# Fitting a helical minibinder to a bacterial adhesin

The surface covered by this 76-residue minibinder lay on an adhesin from a Gammaproteobacteria bacterium. Its strands offered a hydrophobic patch bordered by charged side chains and loops, which the binder met with two helices and an N-terminal loop. None of these binders was made or assayed, so all structures and binding effects are predictions.

Target sequence: MKLSNKYLVFIQLTALFFISGGSAWAAEAPMICAVTETVACQKGGDCQSGSAADSNMPVLLKINPGKNEIISRKEDGEKKTSTIKQTTNDKAGRFVIYQGVEQGGAWSTVIDKTTGSMTISIAAGENDAVIIFGSCSASLLK

Starting binder: MLNRYSLENVMEAARKEGKKLAKQIAEAAEYAKKNGIGDPLSKKLMKALRKKLEFLIEFVEDLREVKKAIEEEEKQ

The two are predicted to dock like this:
């Protein structure tokens, strides 16, 4: 069963609720991102590359810097939240870097704000490493 | 990052995810037809797919707003 064109058009007609914003926003806008390619390596073994679309990993991500969160959906429909522990902007303002830790690992996300290019690196304590490539665009939804 | 290139990349990925989700919905419907709507696995699958669909809808909504913002900037 496919989603019909009527549902896609209906989604596109959802109204904006953001009319009254009487003050300047200090926080950086959220981002919407998609993962396209992955390279996974294990100590002493080969690295394996692949398309993220052909995997069971989350492909669509929301980054909310104001809440220090990166949000995706797992295959079982449950929300996956990664906490941003550190945010670094380069001096020129072109790159933003988000970093965090999980049990047994650490991750870094570098986003080129000029092109929207995204690179995620994950180093895990089981001697696994993953590089994830994708793209981001600004988000206008909270 | 309000640029057409990055928006198009994210839009294409969302479109591909929509196709994947539609296939998963069709498979869940076939499973429900064979095993009954009351089957515990059928209920679990439909619940998961509803949550994924809701997330995708919100994602697409945001993409439309970003596209509108880019088009507004290009007029100015």
């Amino acid at each position: 069963m496919k989603l019909s064109n009527k549902y896609l058009v209906f989604i596109q007609l959802t109204a904006l609720f953001f009319i009254s914003g009487g003050s300047a926003w200090a926080a950086e806008a959220p981002m919407i991102c998609a993962v396209t390619e992955t390279v996974a390596c294990q100590k002493g073994g080969d690295c394996q590359s692949g398309s993220a679309a052909d995997s069971n990993m989350p492909v669509l991500l929301k980054i909310n810097p104001g809440k220090n969160e990166i949000i995706s959906r797992k295959e079982d429909g449950e929300k996956k939240t990664s906490t941003i522990k550190q945010t670094t902007n380069d001096k020129a303002g072109r790159f933003v870097i988000y970093q965090g830790v999980e049990q047994g690992g650490a991750w870094s996300t570098v986003i080129d704000k000029t092109t929207g290019s995204m690179t995620i690196s994950i180093a895990a304590g089981e001697n696994d490493a993953v590089i994830i490539f994708g793209s981001c665009s600004a988000s206008l939804l909270k | 990052m309000l640029n057409r290139y990055s928006l198009e990349n994210v839009m294409e990925a969302a479109r591909k995810e929509g196709k994947k989700l539609a296939k998963q919905i069709a498979e869940a419907a076939e499973y429900a037809k064979k095993n009954g709507i009351g089957d515990p696995l059928s209920k679990k699958l439909m619940k998961a797919l509803r949550k994924k669909l809701e997330f995708l809808i919100e994602f697409v909504e945001d993409l439309r707003e970003v596209k509108k913002a880019i088009e507004e900037e290009e007029k100015q």

Each mutant was compared with the parent, the best design up to that point. Swaps came in pairs, so explanations involving either one are inferences.

## 1. F59D and D62L

With F59D and D62L, the binder was predicted to bind worse. On helix 2, F59 had covered target I32, L60 and K62, while D62 hydrogen-bonded to the target's S139–L141 loop. The pose shifted: D59 paired with target R73, and L62 made only glancing contacts. A new salt bridge apparently could not repay those losses.

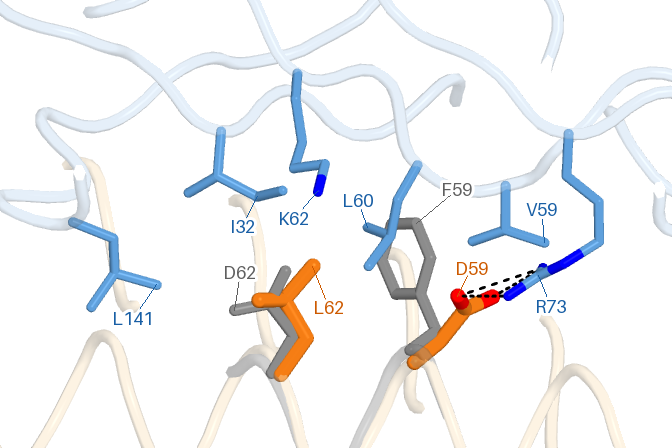
F59D and D62L near target I32, L60 and R73, with the old binder overlaid on the new pose (old side chains gray, new orange, target residues blue). Only one of the repeated predictions is pictured each time, with dashes for its possible hydrogen bonds; only those that persist from model to model count as bonds in the text.

## 2. L7I and D62Y

What L7I and D62Y did to predicted binding was weaken it sharply. L7, on helix 1, had only grazed target S137, whereas D62 had held the target's S139–L141 loop. Tyrosine may have been too bulky there, but no reliable pose emerged to explain the result.

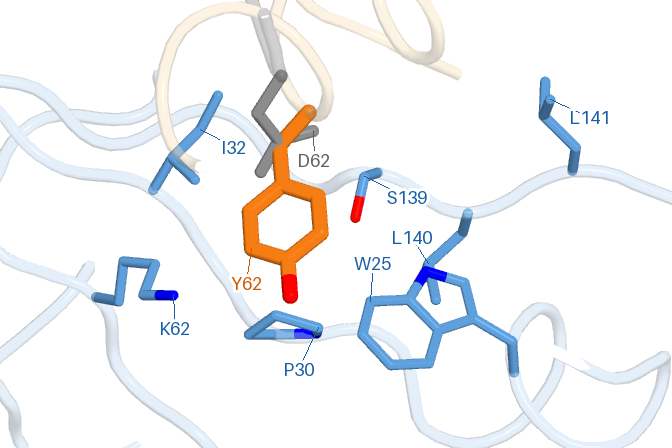
D62Y beside target I32, K62 and S139–L141.

## 3. M1F and R64K

M1F and R64K were expected to lower affinity. M1 had nestled among target M31, K113, G116 and C136; phenylalanine merely brushed K113. Binder position 64 had no lasting contact either way, suggesting that flexible methionine fitted where a rigid ring could not.

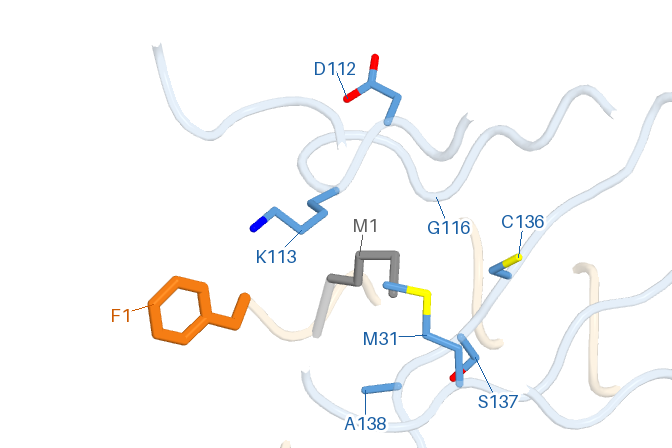
M1F near target M31, K113 and C136.

## 4. F55L and E65A

With F55L and E65A, the binder was predicted to bind about equally well. On helix 2, leucine gave up the ring's contacts with target L60 and K62 but lay against S72 and R73, while alanine largely released target L140. New contacts from binder K51 and V66 may have compensated. The parent stayed.

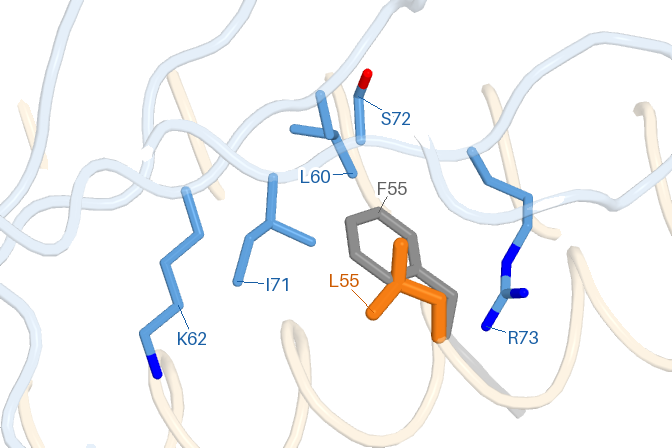
F55L among target L60, K62, S72 and R73.

## 5. K51G and D62M

The effect of K51G and D62M was to strengthen predicted binding. Glycine surrendered a salt bridge to target E78, which binder K47 took over. Methionine traded aspartate's loop hydrogen bonds for contact with target P30, I32 and K62, plausibly a good use of a flexible, nonpolar chain beside the hydrophobic patch. Both swaps were carried forward.

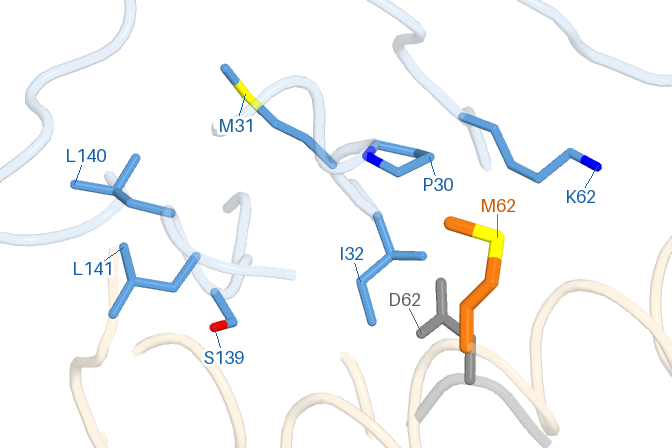
D62M beside target P30, I32 and K62.

## 6. V66S and I70L

V66S and I70L were expected to raise affinity. Late in helix 2, valine had rested against target I32, S137 and A138; serine instead hydrogen-bonded to the A138 backbone. Position 70 lost its faint contact with target S137. A small hydroxyl seemed to suit this stretch of accessible backbone, and both swaps joined the parent.

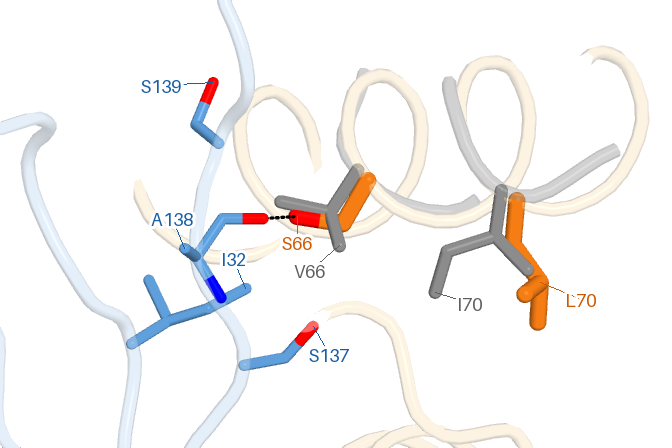
V66S and I70L near target S137, A138 and S139.

## 7. F59Y and E65Y

Given F59Y and E65Y, the binder was predicted to bind far worse. Y59 retained target I32, L60 and K62, and Y65 reached target L141, but binder K47 lost its salt bridge. Burying a hydroxyl in the hydrophobic patch may have been costly, although the contacts alone did not explain so large a drop.

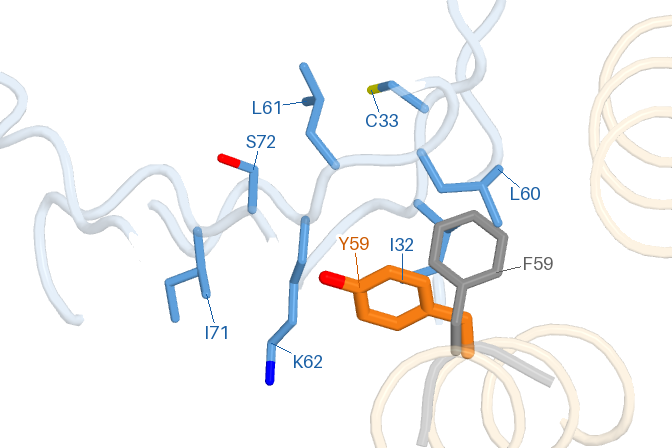
F59Y among target I32, L60 and K62.

## 8. M62I and S66M

What M62I and S66M did to modelled binding was weaken it greatly. Branched isoleucine kept target I32 but lost K62. M66 spread over target I32 and S137–S139 without serine's hydrogen bond, suggesting that extra nonpolar bulk was a poor substitute for a specific fit.

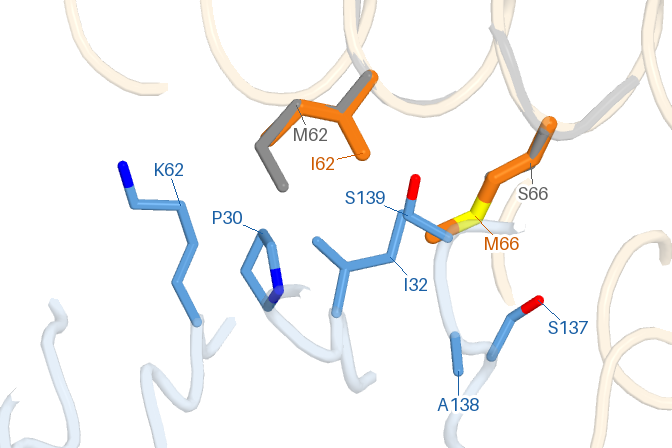
M62I and S66M near target I32, K62 and A138, with the old binder overlaid on the new pose.

## 9. F55W and E58Q

F55W and E58Q were expected to lower affinity substantially. Tryptophan kept phenylalanine's neighbours, adding target L61 and a hydrogen bond to the L60 backbone. However, neutral Q58 lost the salt bridge to target K62, and binder G51 and K52 lost hydrogen bonds. The larger ring may have displaced helix 2, or the missing charge may have mattered more.

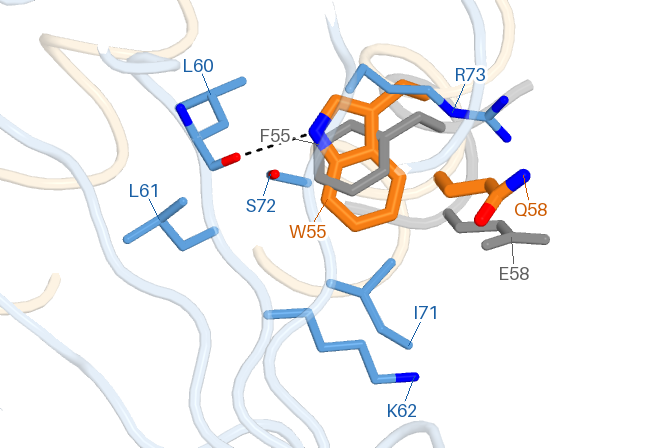
F55W and E58Q beside target L60, K62 and R73.

## 10. A13E and K52Q

With A13E and K52Q, the binder was computed to bind about as well as before. E13 reached from helix 1 to target A34 and T36, improving on alanine's faint contacts. Q52 exchanged a salt bridge with target E75 for a hydrogen bond to the K74 backbone. Gain and loss perhaps cancelled, and neither swap was kept.

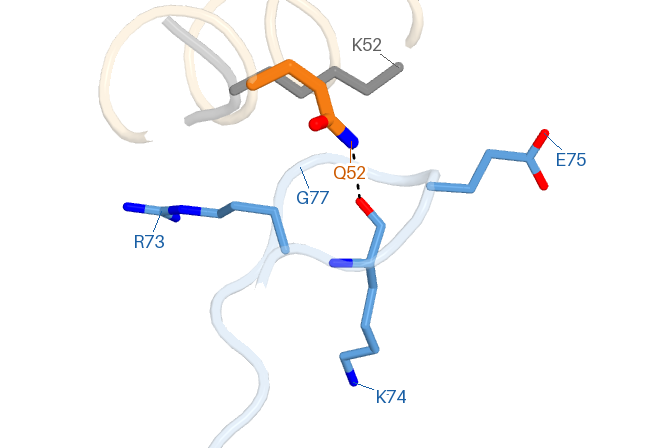
K52Q near target K74 and E75.

## 11. L7F and V10I

The predicted effect of L7F and V10I was to strengthen binding. On helix 1, isoleucine preserved valine's contacts with target I32, S135 and C136 and added A34 and S137. F7, like leucine, only skimmed target S137, so better filling at position 10 seemed the likelier cause. Both swaps entered the parent.

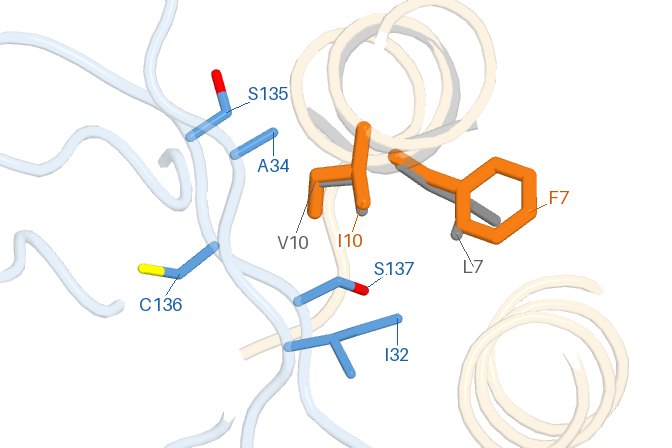
L7F and V10I near target I32, A34 and S135–S137.

## 12. N9Y and F55L

N9Y and F55L were expected to lower affinity severely. N9 had hydrogen-bonded to target S135, and F55 had spanned target L60, K62 and I71–R73; the mutant had no dependable pose. Because F55L was tolerated in mutant 4, suspicion fell on N9Y, though the parent and partner swap differed.

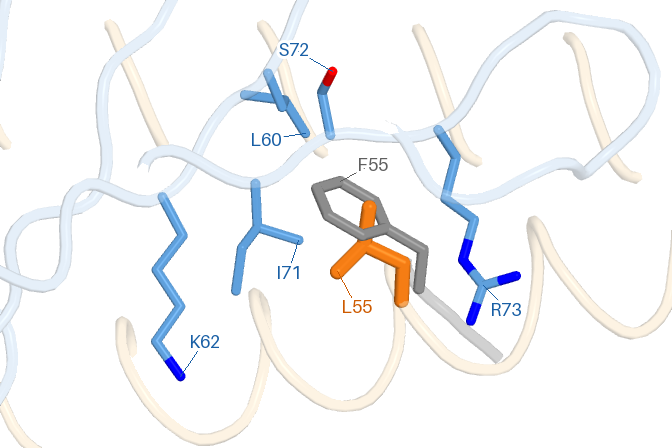
F55L near target L60, K62 and I71–R73.

## 13. E17Q and G51A

With E17Q and G51A, the binder was predicted to bind roughly as well. Glutamine lay against target V59 and L60 as glutamate had, suggesting that shape mattered more than charge. A51 met target G77 in place of glycine's backbone hydrogen bond to R73. The parent was retained.

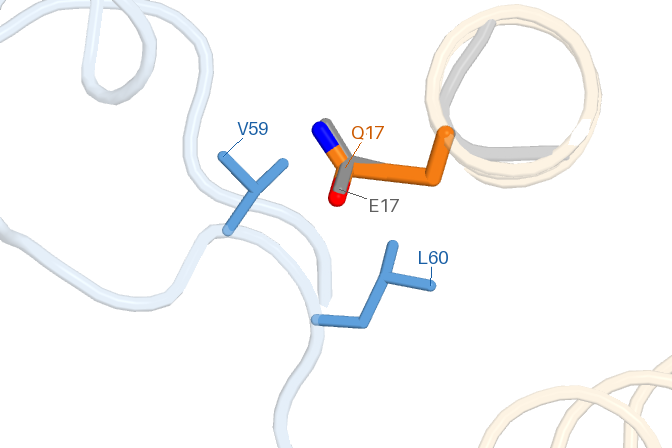
E17Q beside target V59 and L60.

## 14. A14I and E65Q

What A14I and E65Q did to computed binding was weaken it markedly. Both firmed up faint contacts, I14 with target L60 and Q65 with target L140 and L141. Yet binder M1 and L2 lost their hold on target A138, so added bulk may have unsettled the N-terminal loop from a distance.

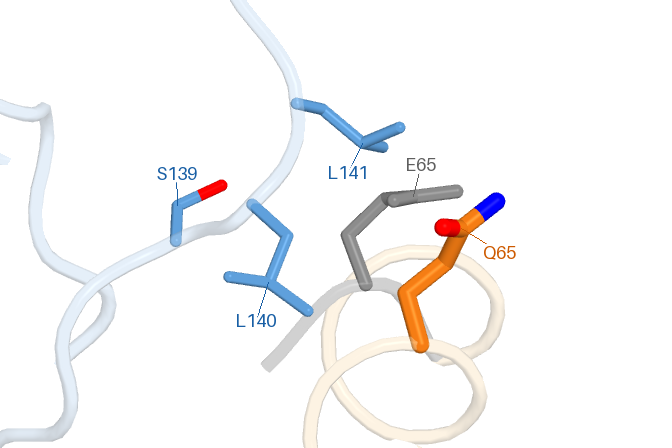
E65Q beside target S139–L141.

## 15. L2F and E17R

L2F and E17R were expected to lower affinity steeply. F2 still touched target A138. Arginine left target V59, forming a salt bridge with E75 and hydrogen bonds to the S55 and N56 backbone. Binder M1 lost its backbone bond to target A138, hinting that the new polar contacts came at the expense of the existing fit.

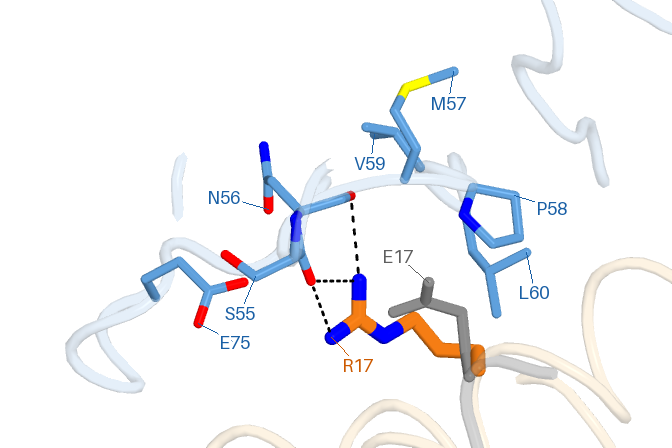
E17R among target S55, N56, V59 and E75.

## 16. L2E and E61I

Given L2E and E61I, the binder was predicted to bind worse. I61 settled closer against target L141, but E2 abandoned target A138, and binder M1 lost target M31, K113 and C136. A charge replacing leucine may have drawn the N-terminal loop away.

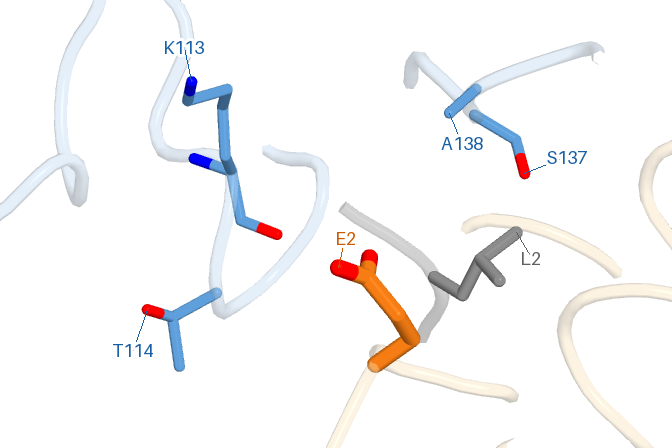
L2E near target T114 and A138.

## 17. K20R and S66Q

The modelled effect of K20R and S66Q was to weaken binding. Arginine preserved helix 1's salt bridge to target E75. Glutamine hydrogen-bonded to target S137 but lost serine's bond to A138, and binder M1 shed the same contacts as in mutant 16. The longer side chain possibly crowded this corner.

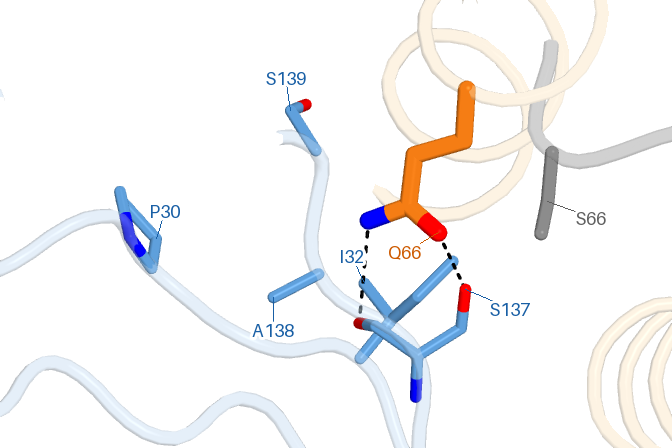
S66Q beside target I32, S137 and A138.

## 18. N3Q and E17M

N3Q and E17M were expected to lower affinity greatly. Q3 traded contact with target T115 for a hydrogen bond to the K113 backbone, while M17 kept target L60 but lost V59. Binder M1 again slipped from target M31, K113 and C136, a plausible contributor to the loss.

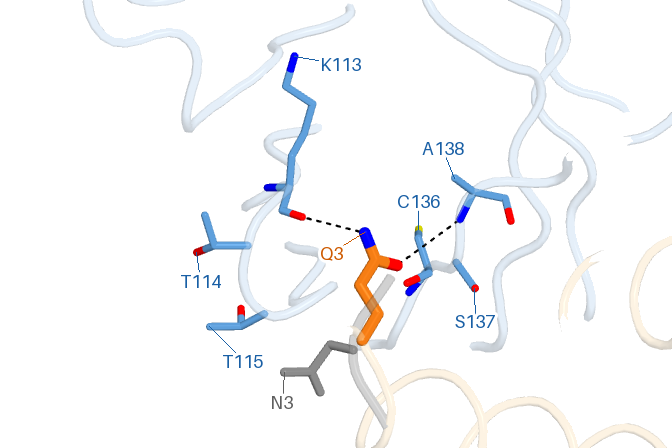
N3Q near target K113, T115 and C136.

## What the target wants from a binder

The best design was mutant 11, carrying L7F, V10I, K51G, D62M, V66S and I70L. It had a confidently modelled interface and was predicted to bind far better than the start.

Final binder: MLNRYSFENIMEAARKEGKKLAKQIAEAAEYAKKNGIGDPLSKKLMKALRGKLEFLIEFVEMLRESKKALEEEEKQ

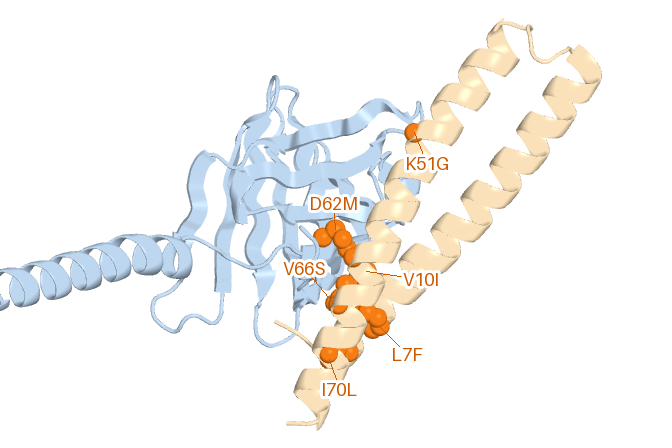
The final complex, with the target pale blue, the binder pale orange and side chains differing from the start as orange spheres.

The predictions favored nonpolar side chains over the target's I32 and L60 patch, supplied by binder I10, F55, F59, M62 and L63. Beside them, they favored a small hydrogen-bonding serine at 66 and an N-terminal loop with methionine seated against target M31 and C136. Complementary charges lined the rim: binder E58 met target K62, K20 and K52 met target E75, and K47 met target E78. Binder position 17 accepted glutamate or glutamine.

With the caution that no swap was tried alone, the predictions disfavored aspartate or tyrosine at binder position 59, leucine, isoleucine or tyrosine at 62, long side chains at 66, and changes that dislodged M1. New contacts often failed to improve predicted binding when established ones were lost elsewhere.